# Mutating a minibinder against a Rhodobacterales sulfotransferase

The target is a sulfotransferase family protein from Rhodobacterales.

Target sequence: MPLFKAADRLVYYAHVPKCGGSAIAYYLIDRFGPLGFYDSFYHDRPDETPWTRTSPQHVDVRALETLLPARFFDAMFAVVRHPVPRTVSTYHFQREVEKRIPDETSFSEWLKGLEDKGTPRFEYDNHVLPMDQLVPEGATIFHLEHGLDGLVHWCDLLTGRKDGPRAVTPENARGMLVDVKSEKAIPTEEDIARIGRIYDADFERFGYTLDRRDPSTPPPELTEAFLAERDRALDTMQRPVFRLKRWIRRRLQRV

Starting binder sequence: MTYEEFKKLKDNEEVIKNVSLLDDFKDELYERYSKYVDISREEFEELLRNRVAAISFFPDDLPEEILEELNEAQAELFKHIKKFLNQ

Structure prediction before any mutation:
Amino acid sequence: MPLFKAADRLVYYAHVPKCGGSAIAYYLIDRFGPLGFYDSFYHDRPDETPWTRTSPQHVDVRALETLLPARFFDAMFAVVRHPVPRTVSTYHFQREVEKRIPDETSFSEWLKGLEDKGTPRFEYDNHVLPMDQLVPEGATIFHLEHGLDGLVHWCDLLTGRKDGPRAVTPENARGMLVDVKSEKAIPTEEDIARIGRIYDADFERFGYTLDRRDPSTPPPELTEAFLAERDRALDTMQRPVFRLKRWIRRRLQRV
Amino acid sequence: MTYEEFKKLKDNEEVIKNVSLLDDFKDELYERYSKYVDISREEFEELLRNRVAAISFFPDDLPEEILEELNEAQAELFKHIKKFLNQ
């Protein structure tokens, strides 16, 4: 549950697992400064107890409402993703990075076990929890399938400024240096139907269907003025002098 | 467990450590809270520790009496926020 200050506004980012969270978090940090309730080293400290039974960025709506009421924030947003590719990404992450799924357990076997148990809170650091239970009511919703230019534009409107990074890019994210050699699981028709049953609320709330990867929600409208300004700013950031200044600033701000 | 027994969890080392993830925001959070609720900085920080203790030790089922006491403090904040928005 990352918090940040955007000018004079306190903003809640509902951090949905496998929806671009690392790239988004580094974009917010680069633009707005440190995140509250965010611990990027959670997985690097296995002997430490988190402030909840999950990492701080993966608390659900029930924990959020117990800690701070949702109306305490001036704004809230989330990025969501089609439940089918999100579930596949979760399986690979939990098997290959977190090592919480045995190497011999197939996607279909794991998914069947998931349906049989349900999606209880705290399991897999809330990575299997429906997005409906992670995203508070009244949050502004961005769909990962639309790209993240809408989020940058929304931050400009929220602050009345056009400062900081002008795109959410892999360059803004903490790099994944792990070479993943395993083949991506391809869901069967039965797997897809099972995901539909497990995540029915997410399909309904966030405008997804089983037969398409694109959401039914149209992409956010971006003005020509925003796109032109963003493109000019990105071209400036590609110049060798600006890249050097940015590199120096990052080194000086390292802690 | 009583509400008074619950409040002693605010001094637990894991609660204190976890609340420190808010250190950069505590002044802003207090300022927002104190605009609408007559509360000292010390009382606010104690309330915050008690809420972190609630989600750390009772993530599934906080006893209803304790939840009502914690919500009473937030309900006062909501009353003031609603009054401001309706002006």
């Amino acid at each position: 549950m990352p918090l940040f200050k955007a000018a004079d506004r306190l903003v809640y980012y509902a951090h949905v697992p496998k929806c671009g969270g690392s790239a988004i978090a580094y974009y917010l940090i680069d633009r707005f400064g440190p995140l509250g309730f965010y611990d990027s080293f959670y997985h690097d400290r296995p002997d430490e107890t988190p402030w909840t039974r999950t990492s701080p960025q993966h608390v659900d709506v029930r924990a959020l409402e117990t800690l701070l009421p949702a109306r305490f924030f001036d704004a809230m947003f989330a990025v969501v993703r089609h439940p089918v590719p999100r579930t596949v990404s979760t399986y690979h992450f939990q098997r290959e990075v977190e090592k919480r799924i045995p190497d011999e357990t197939s996607f279909s076997e794991w998914l069947k076990g998931l349906e049989d148990k349900g999606t209880p809170r705290f399991e897999y650091d809330n990575h299997v929890l429906p997005m409906d239970q992670l995203v508070p009511e009244g949050a502004t919703i961005f769909h990962l399938e639309h790209g993240l230019d809408g989020l940058v534009h929304w931050c400009d409107l929220l602050t009345g400024r056009k400062d900081g990074p002008r795109a959410v890019t892999p360059e803004n994210a903490r790099g994944m240096l792990v070479d993943v050699k395993s083949e991506k699981a391809i869901p069967t028709e039965e797997d897809i139907a099972r995901i539909g049953r497990i995540y029915d609320a997410d399909f309904e709330r966030f405008g997804y269907t089983l037969d398409r990867r694109d959401p039914s929600t149209p992409p956010p409208e971006l003005t020509e003025a925003f796109l032109a300004e963003r493109d000019r700013a990105l071209d400036t950031m590609q110049r060798p002098v600006f890249r050097l200044k940015r590199w120096i600033r990052r080194r000086l701000q390292r802690v | 467990m009583t509400y008074e027994e619950f409040k002693k969890l605010k001094d637990n080392e894991e609660v204190i450590k976890n609340v420190s993830l808010l250190d950069d925001f505590k002044d802003e959070l207090y300022e927002r809270y104190s605009k609408y609720v007559d509360i000292s900085r010390e009382e606010f920080e104690e309330l915050l520790r008690n809420r972190v203790a609630a989600i750390s030790f009772f993530p599934d089922d906080l006893p209803e009496e304790i939840l009502e006491e914690l919500n009473e403090a937030q309900a006062e904040l909501f009353k003031h926020i609603k009054k401001f928005l309706n002006q």

All structures and binding effects described here are computed predictions, and none has been measured.

## Step 1: R32K and I55P

With R32K and I55P, the binder ranks far lower than the starting design, which remains the parent sequence. Binder R32 forms a salt bridge with target D74, while I55, in helix 4, rests against target W51, T52, A63, T66 and L67. The variant has no reliable pose. Lysine keeps the charge, whereas proline tends to break helices, making I55P the likelier culprit.

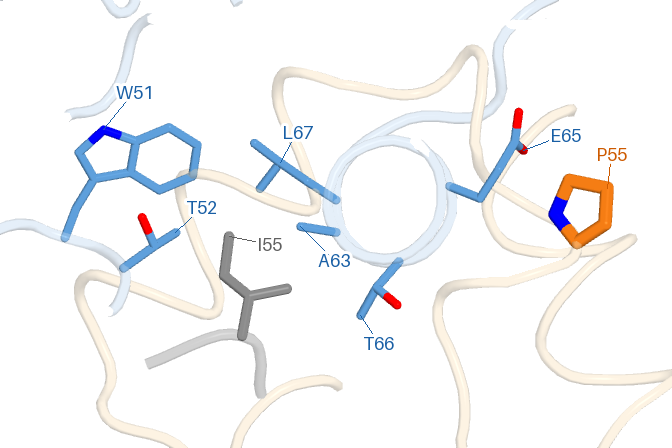
I55P overlaid on the parent pose, with the old side chain gray, the new one orange, and target residues including W51, A63 and L67 blue. Dashes in these pictures mark polar contacts in a single prediction; some don't hold up in repeat predictions, and the text doesn't count them.

## Step 2: F25L and I55V

F25L and I55V together are expected to hurt greatly. The ring of F25, on a binder loop, lies against target L3, F4, K5, L10, L35 and G36. Both replacements are hydrophobic but smaller, so they may leave gaps, although the modelled complex is too uncertain to show this.

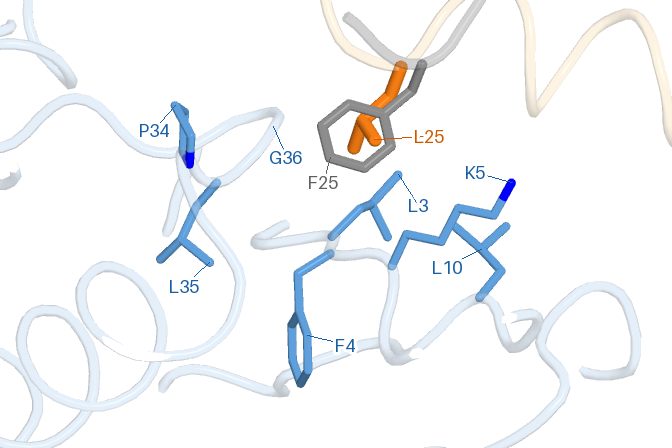
F25L beside target L3, F4, K5 and L10.

## Step 3: L21E and F25I

Pairing L21E with F25I ranks far below the parent sequence. Binder L21 touches target F37 and P56, and its backbone hydrogen-bonds to that of F37. No dependable pose emerges. Glutamate would bring charge to a nonpolar patch, and branched isoleucine may substitute poorly for a flat ring.

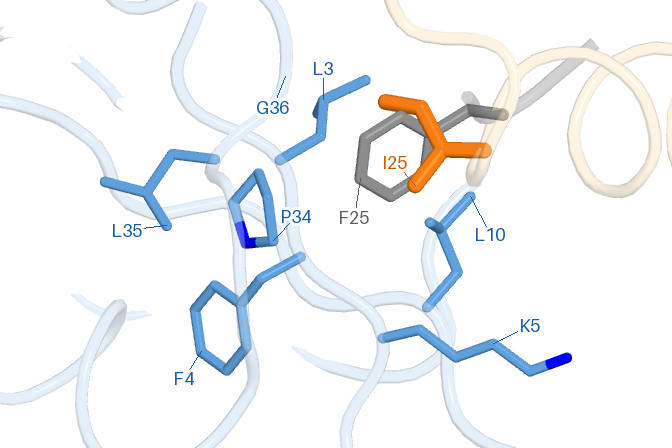
F25I with target F4, L10, L35 and G36.

## Step 4: N18R, L22Q and L48K

The mutations N18R, L22Q and L48K are expected to hurt badly. In the parent sequence, N18 contacts target W51 and the P50 backbone, L22 meets target F37, and L48 grazes target L67. The new contacts are unknown, but charged and polar groups plausibly cost more to bury on this oily surface than they repay.

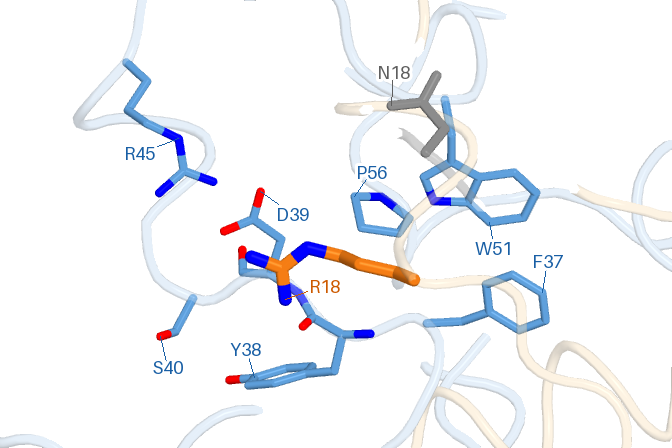
N18R overlaid on the parent pose, near target F37, W51 and P56.

## Step 5: D11S, R32K and R51L

A variant carrying D11S, R32K and R51L ranks much lower. Binder D11 has no lasting target contact, but R51 hydrogen-bonds to the backbone of target T66 and leans on L67. A leucine side chain cannot donate that bond. With the binder's placement unresolved, however, no single mutation can be blamed.

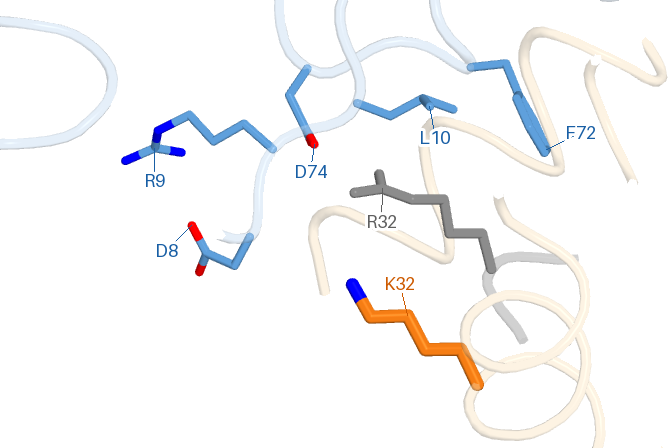
R32K overlaid on the parent pose, with target D8, L10, F72 and D74.

## Step 6: F25L, L48I and I55N

Combining F25L, L48I and I55N puts the design far lower in the ranking. The change at binder L48 is conservative and at the fringe of the interface, while the other two remove a ring and make a hydrophobic contact polar. Lost packing is a reasonable guess, with no trustworthy pose to confirm it.

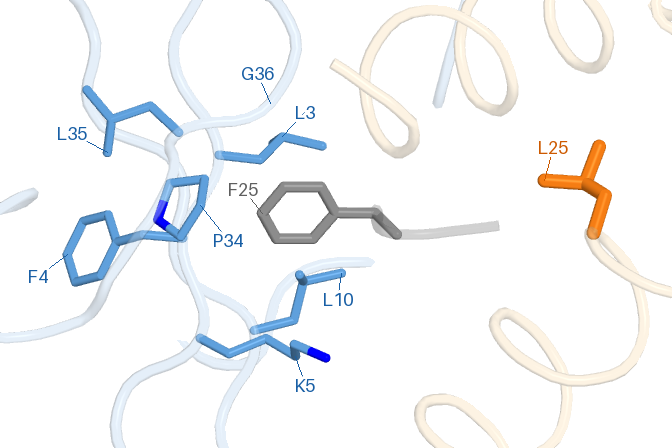
F25L overlaid on the parent pose, among target L3, F4, L10 and L35.

## Step 7: N18M and D61E

N18M with D61E ranks higher than the parent sequence. Binder residue 18, in helix 2, gives up its hydrogen bond to the target P50 backbone, keeps W51, and now also reaches F37, T52 and P56. Flexible, nonpolar methionine seems well suited to fitting among these rings.

Binder loop residue 61 goes from no stable contact to brushing target R62. Elsewhere, binder E14 meets target W51, V52 meets target L67, and Q74 hydrogen-bonds to the target E65 backbone. The contacts suggest a role for M18, but neither mutation is tested alone. Both enter the parent sequence.

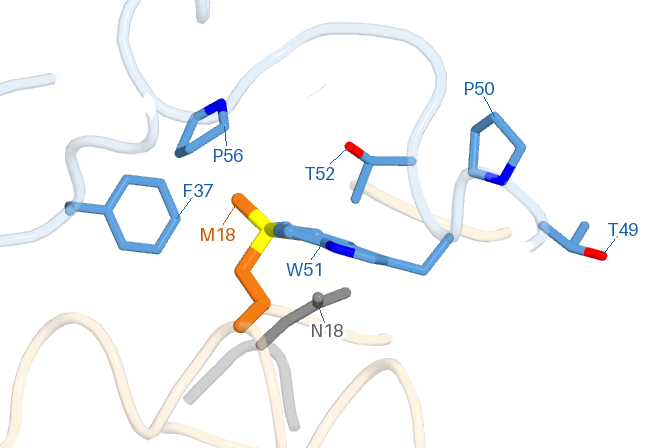
N18M among target F37, P50, W51, T52 and P56.

## Step 8: E14L, V52S and E61W

Adding E14L, V52S and E61W is expected to hurt severely. These binder positions touch target W51, L67 and, lightly, R62, respectively. The variant cannot be placed reliably. Serine may weaken the packing of helix 4, and removing two glutamates alters the binder's charge, but the cause is unresolved.

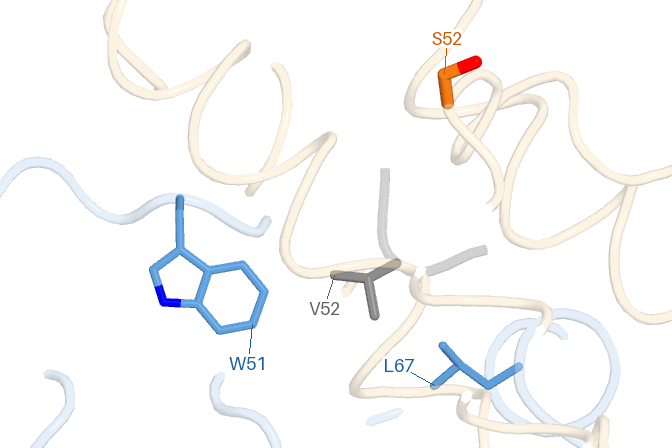
V52S overlaid on the parent pose, next to target W51 and L67.

## Step 9: D24W and I55K

The D24W and I55K variant ranks far lower. Binder D24 only skims target P34, whereas I55 now sits against target A63, T66 and L67. There is no credible new pose, but none of those three neighbors could balance a buried lysine's charge. The bulky tryptophan may contribute too.

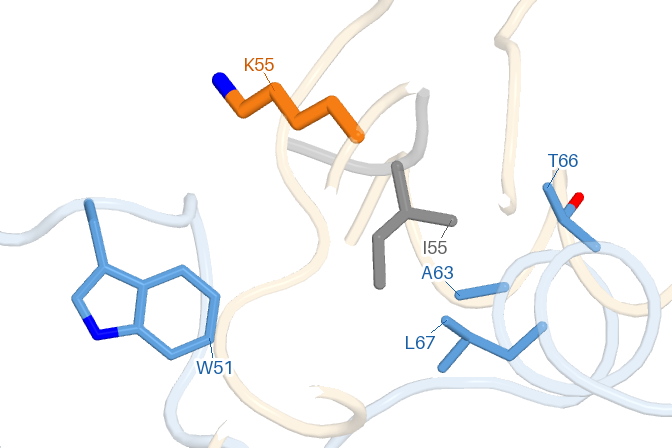
I55K overlaid on the parent pose, facing target W51, A63, T66 and L67.

## Step 10: D24L and L77V

D24L and L77V leave the ranking essentially unchanged. Binder L24 makes fuller contact with target P34 than aspartate does, V77 retains leucine's contact with target P69, and S56 picks up target R53. These positions appear tolerant, unless opposing effects cancel. Neither mutation is kept.

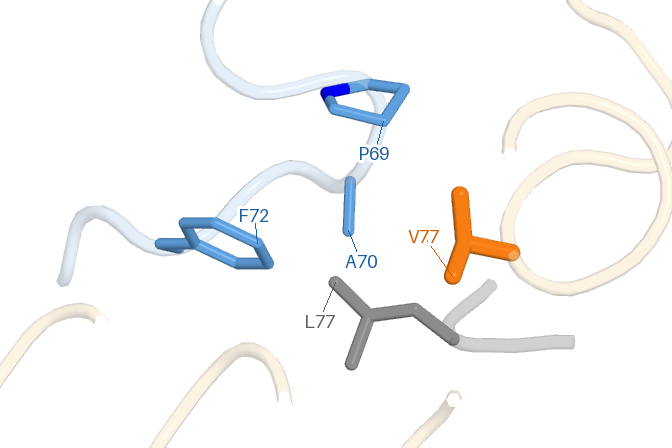
L77V near target P69, A70 and F72.

## Step 11: E14H and L21P

Together, E14H and L21P are expected to hurt considerably. Binder residue 14 shifts from target W51 to T49. Residue 21 touches target W51 instead of F37 and P56, and loses its backbone hydrogen bond to F37. Proline lacks an amide hydrogen and may distort helix 2, which could explain this rearrangement. Binder F25 also loses target K5 and V52 loses target L67, although I81 gains target F72.

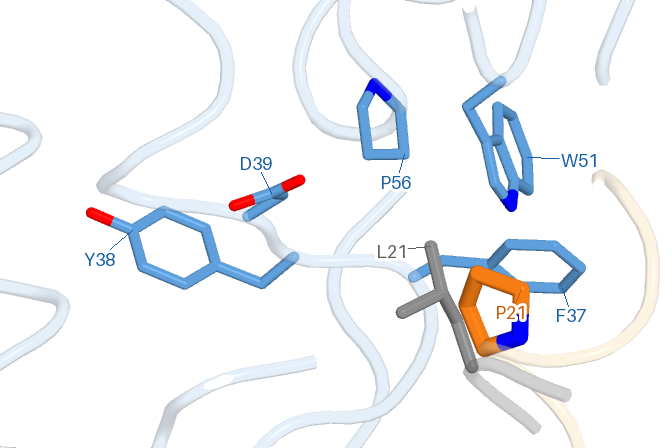
L21P with target F37, W51 and P56.

## Step 12: I55N and Q74N

With I55N and Q74N, the design ranks lower. Binder N55 still touches target A63 and hydrogen-bonds to T66, but no longer reaches L67. In helix 5, the shorter N74 loses glutamine's bond to the target E65 backbone. The new hydrogen bond apparently does not make up for these losses.

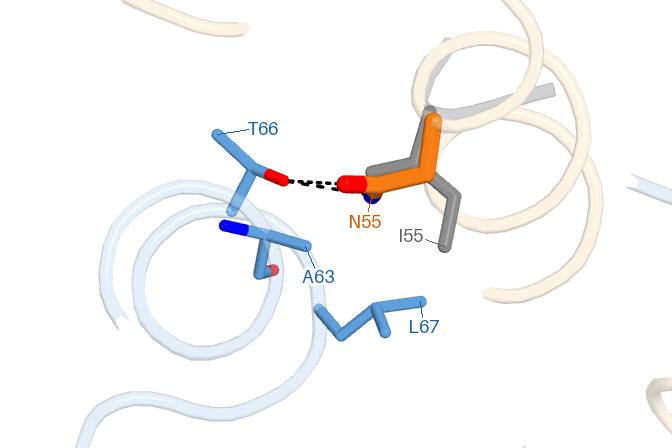
I55N beside target A63, T66 and L67.

## Step 13: L29T, D60P and Q74E

Introducing L29T, D60P and Q74E sends the ranking much lower. In the parent sequence, L29 lies against target F72, the D60 backbone bonds to target R62, and Q74 bonds to the target E65 backbone. No convincing pose remains. Threonine offers less nonpolar surface, proline constrains the loop, and glutamate may repel target E65, so any of them could matter.

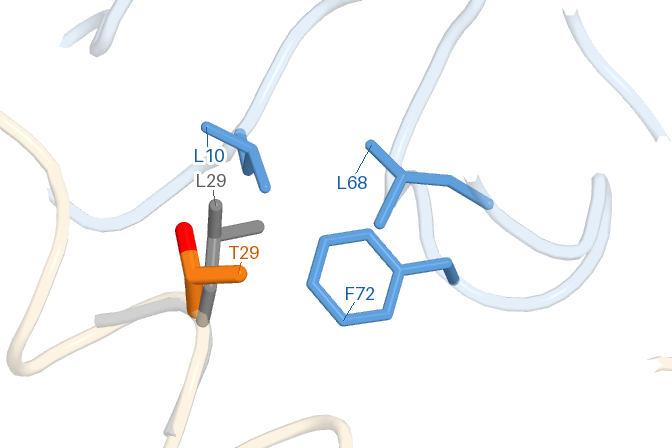
L29T near target L10, L68 and F72.

## Step 14: N12S, R32K and I55M

N12S, R32K and I55M are jointly expected to help. Binder M55 keeps target A63 and T66 and trades L67 for F37 and V59. Its longer, unbranched side chain seems to extend the hydrophobic cluster that binder M18 and L21 form around target F37.

Binder K32 preserves arginine's interactions with target F72 and D74 but loses L10, while position 12 has no steady contact before or after. Binder E14 and D24 gain backbone hydrogen bonds to target W51 and K5, respectively, Y33 gains target L68, and V52 loses target L67.

All three mutations join the parent sequence, with the credit undivided. Since R32K is tolerated here, its companions probably account for the losses in steps 1 and 5.

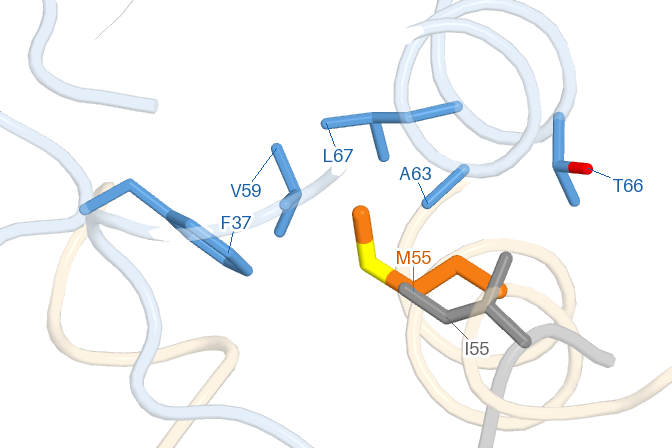
I55M among target F37, V59, A63, T66 and L67.

## Step 15: L21Y and F58E

L21Y plus F58E ranks about level with the parent sequence. Binder Y21 retains leucine's contacts, adds target Y42 and hydrogen-bonds to target D39. Binder F58 rests on target R121 and F122, whereas E58 keeps F122 and forms salt bridges with target R62 and R121.

Other changes may offset these gains. Although binder L29 and K32 pick up contacts, D24, Y33 and I81 lose some, and E28 approaches the like-charged target D74. Neither mutation is carried forward.

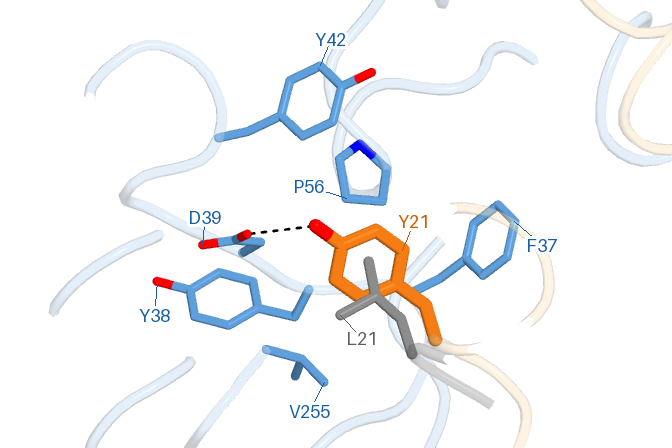
L21Y with target F37, D39, Y42 and P56.

## The final design and what the predictions favor

The best design comes from step 14. It carries N12S, N18M, R32K, I55M and D61E, and ranks far higher than the start.

Final binder sequence: MTYEEFKKLKDSEEVIKMVSLLDDFKDELYEKYSKYVDISREEFEELLRNRVAAMSFFPDELPEEILEELNEAQAELFKHIKKFLNQ

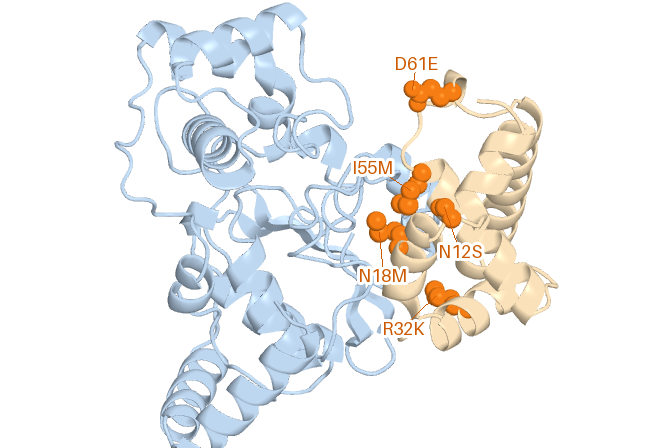
The final complex, with the target pale blue, the binder pale orange, and side chains that differ from the start as orange spheres.

The predictions favor a hydrophobic center around target F37 and W51. Methionines at binder 18 and 55 each arrive in a higher-ranking combination, joining L21, L22 and V52. Position 21 appears to need a nonpolar or aromatic residue that preserves the backbone bond to target F37.

Around this center, the favored binder keeps an aromatic ring at 25 against the target's L3–K5 strand, and covers target F72 with the nonpolar or aromatic L29, Y33, Y36 and I81. Polar contacts complete the modelled interface: a positive residue at 32 for target D74, glutamates at 28 and 61 for target K5 and R53, and glutamine at 74 for the target E65 backbone.

The predictions disfavor combinations that put proline in interface helices, replace binder F25 with a smaller aliphatic residue, or bring charged or small polar side chains into the hydrophobic center. Extra hydrogen bonds and salt bridges do not necessarily improve predicted binding when existing contacts are lost along the way.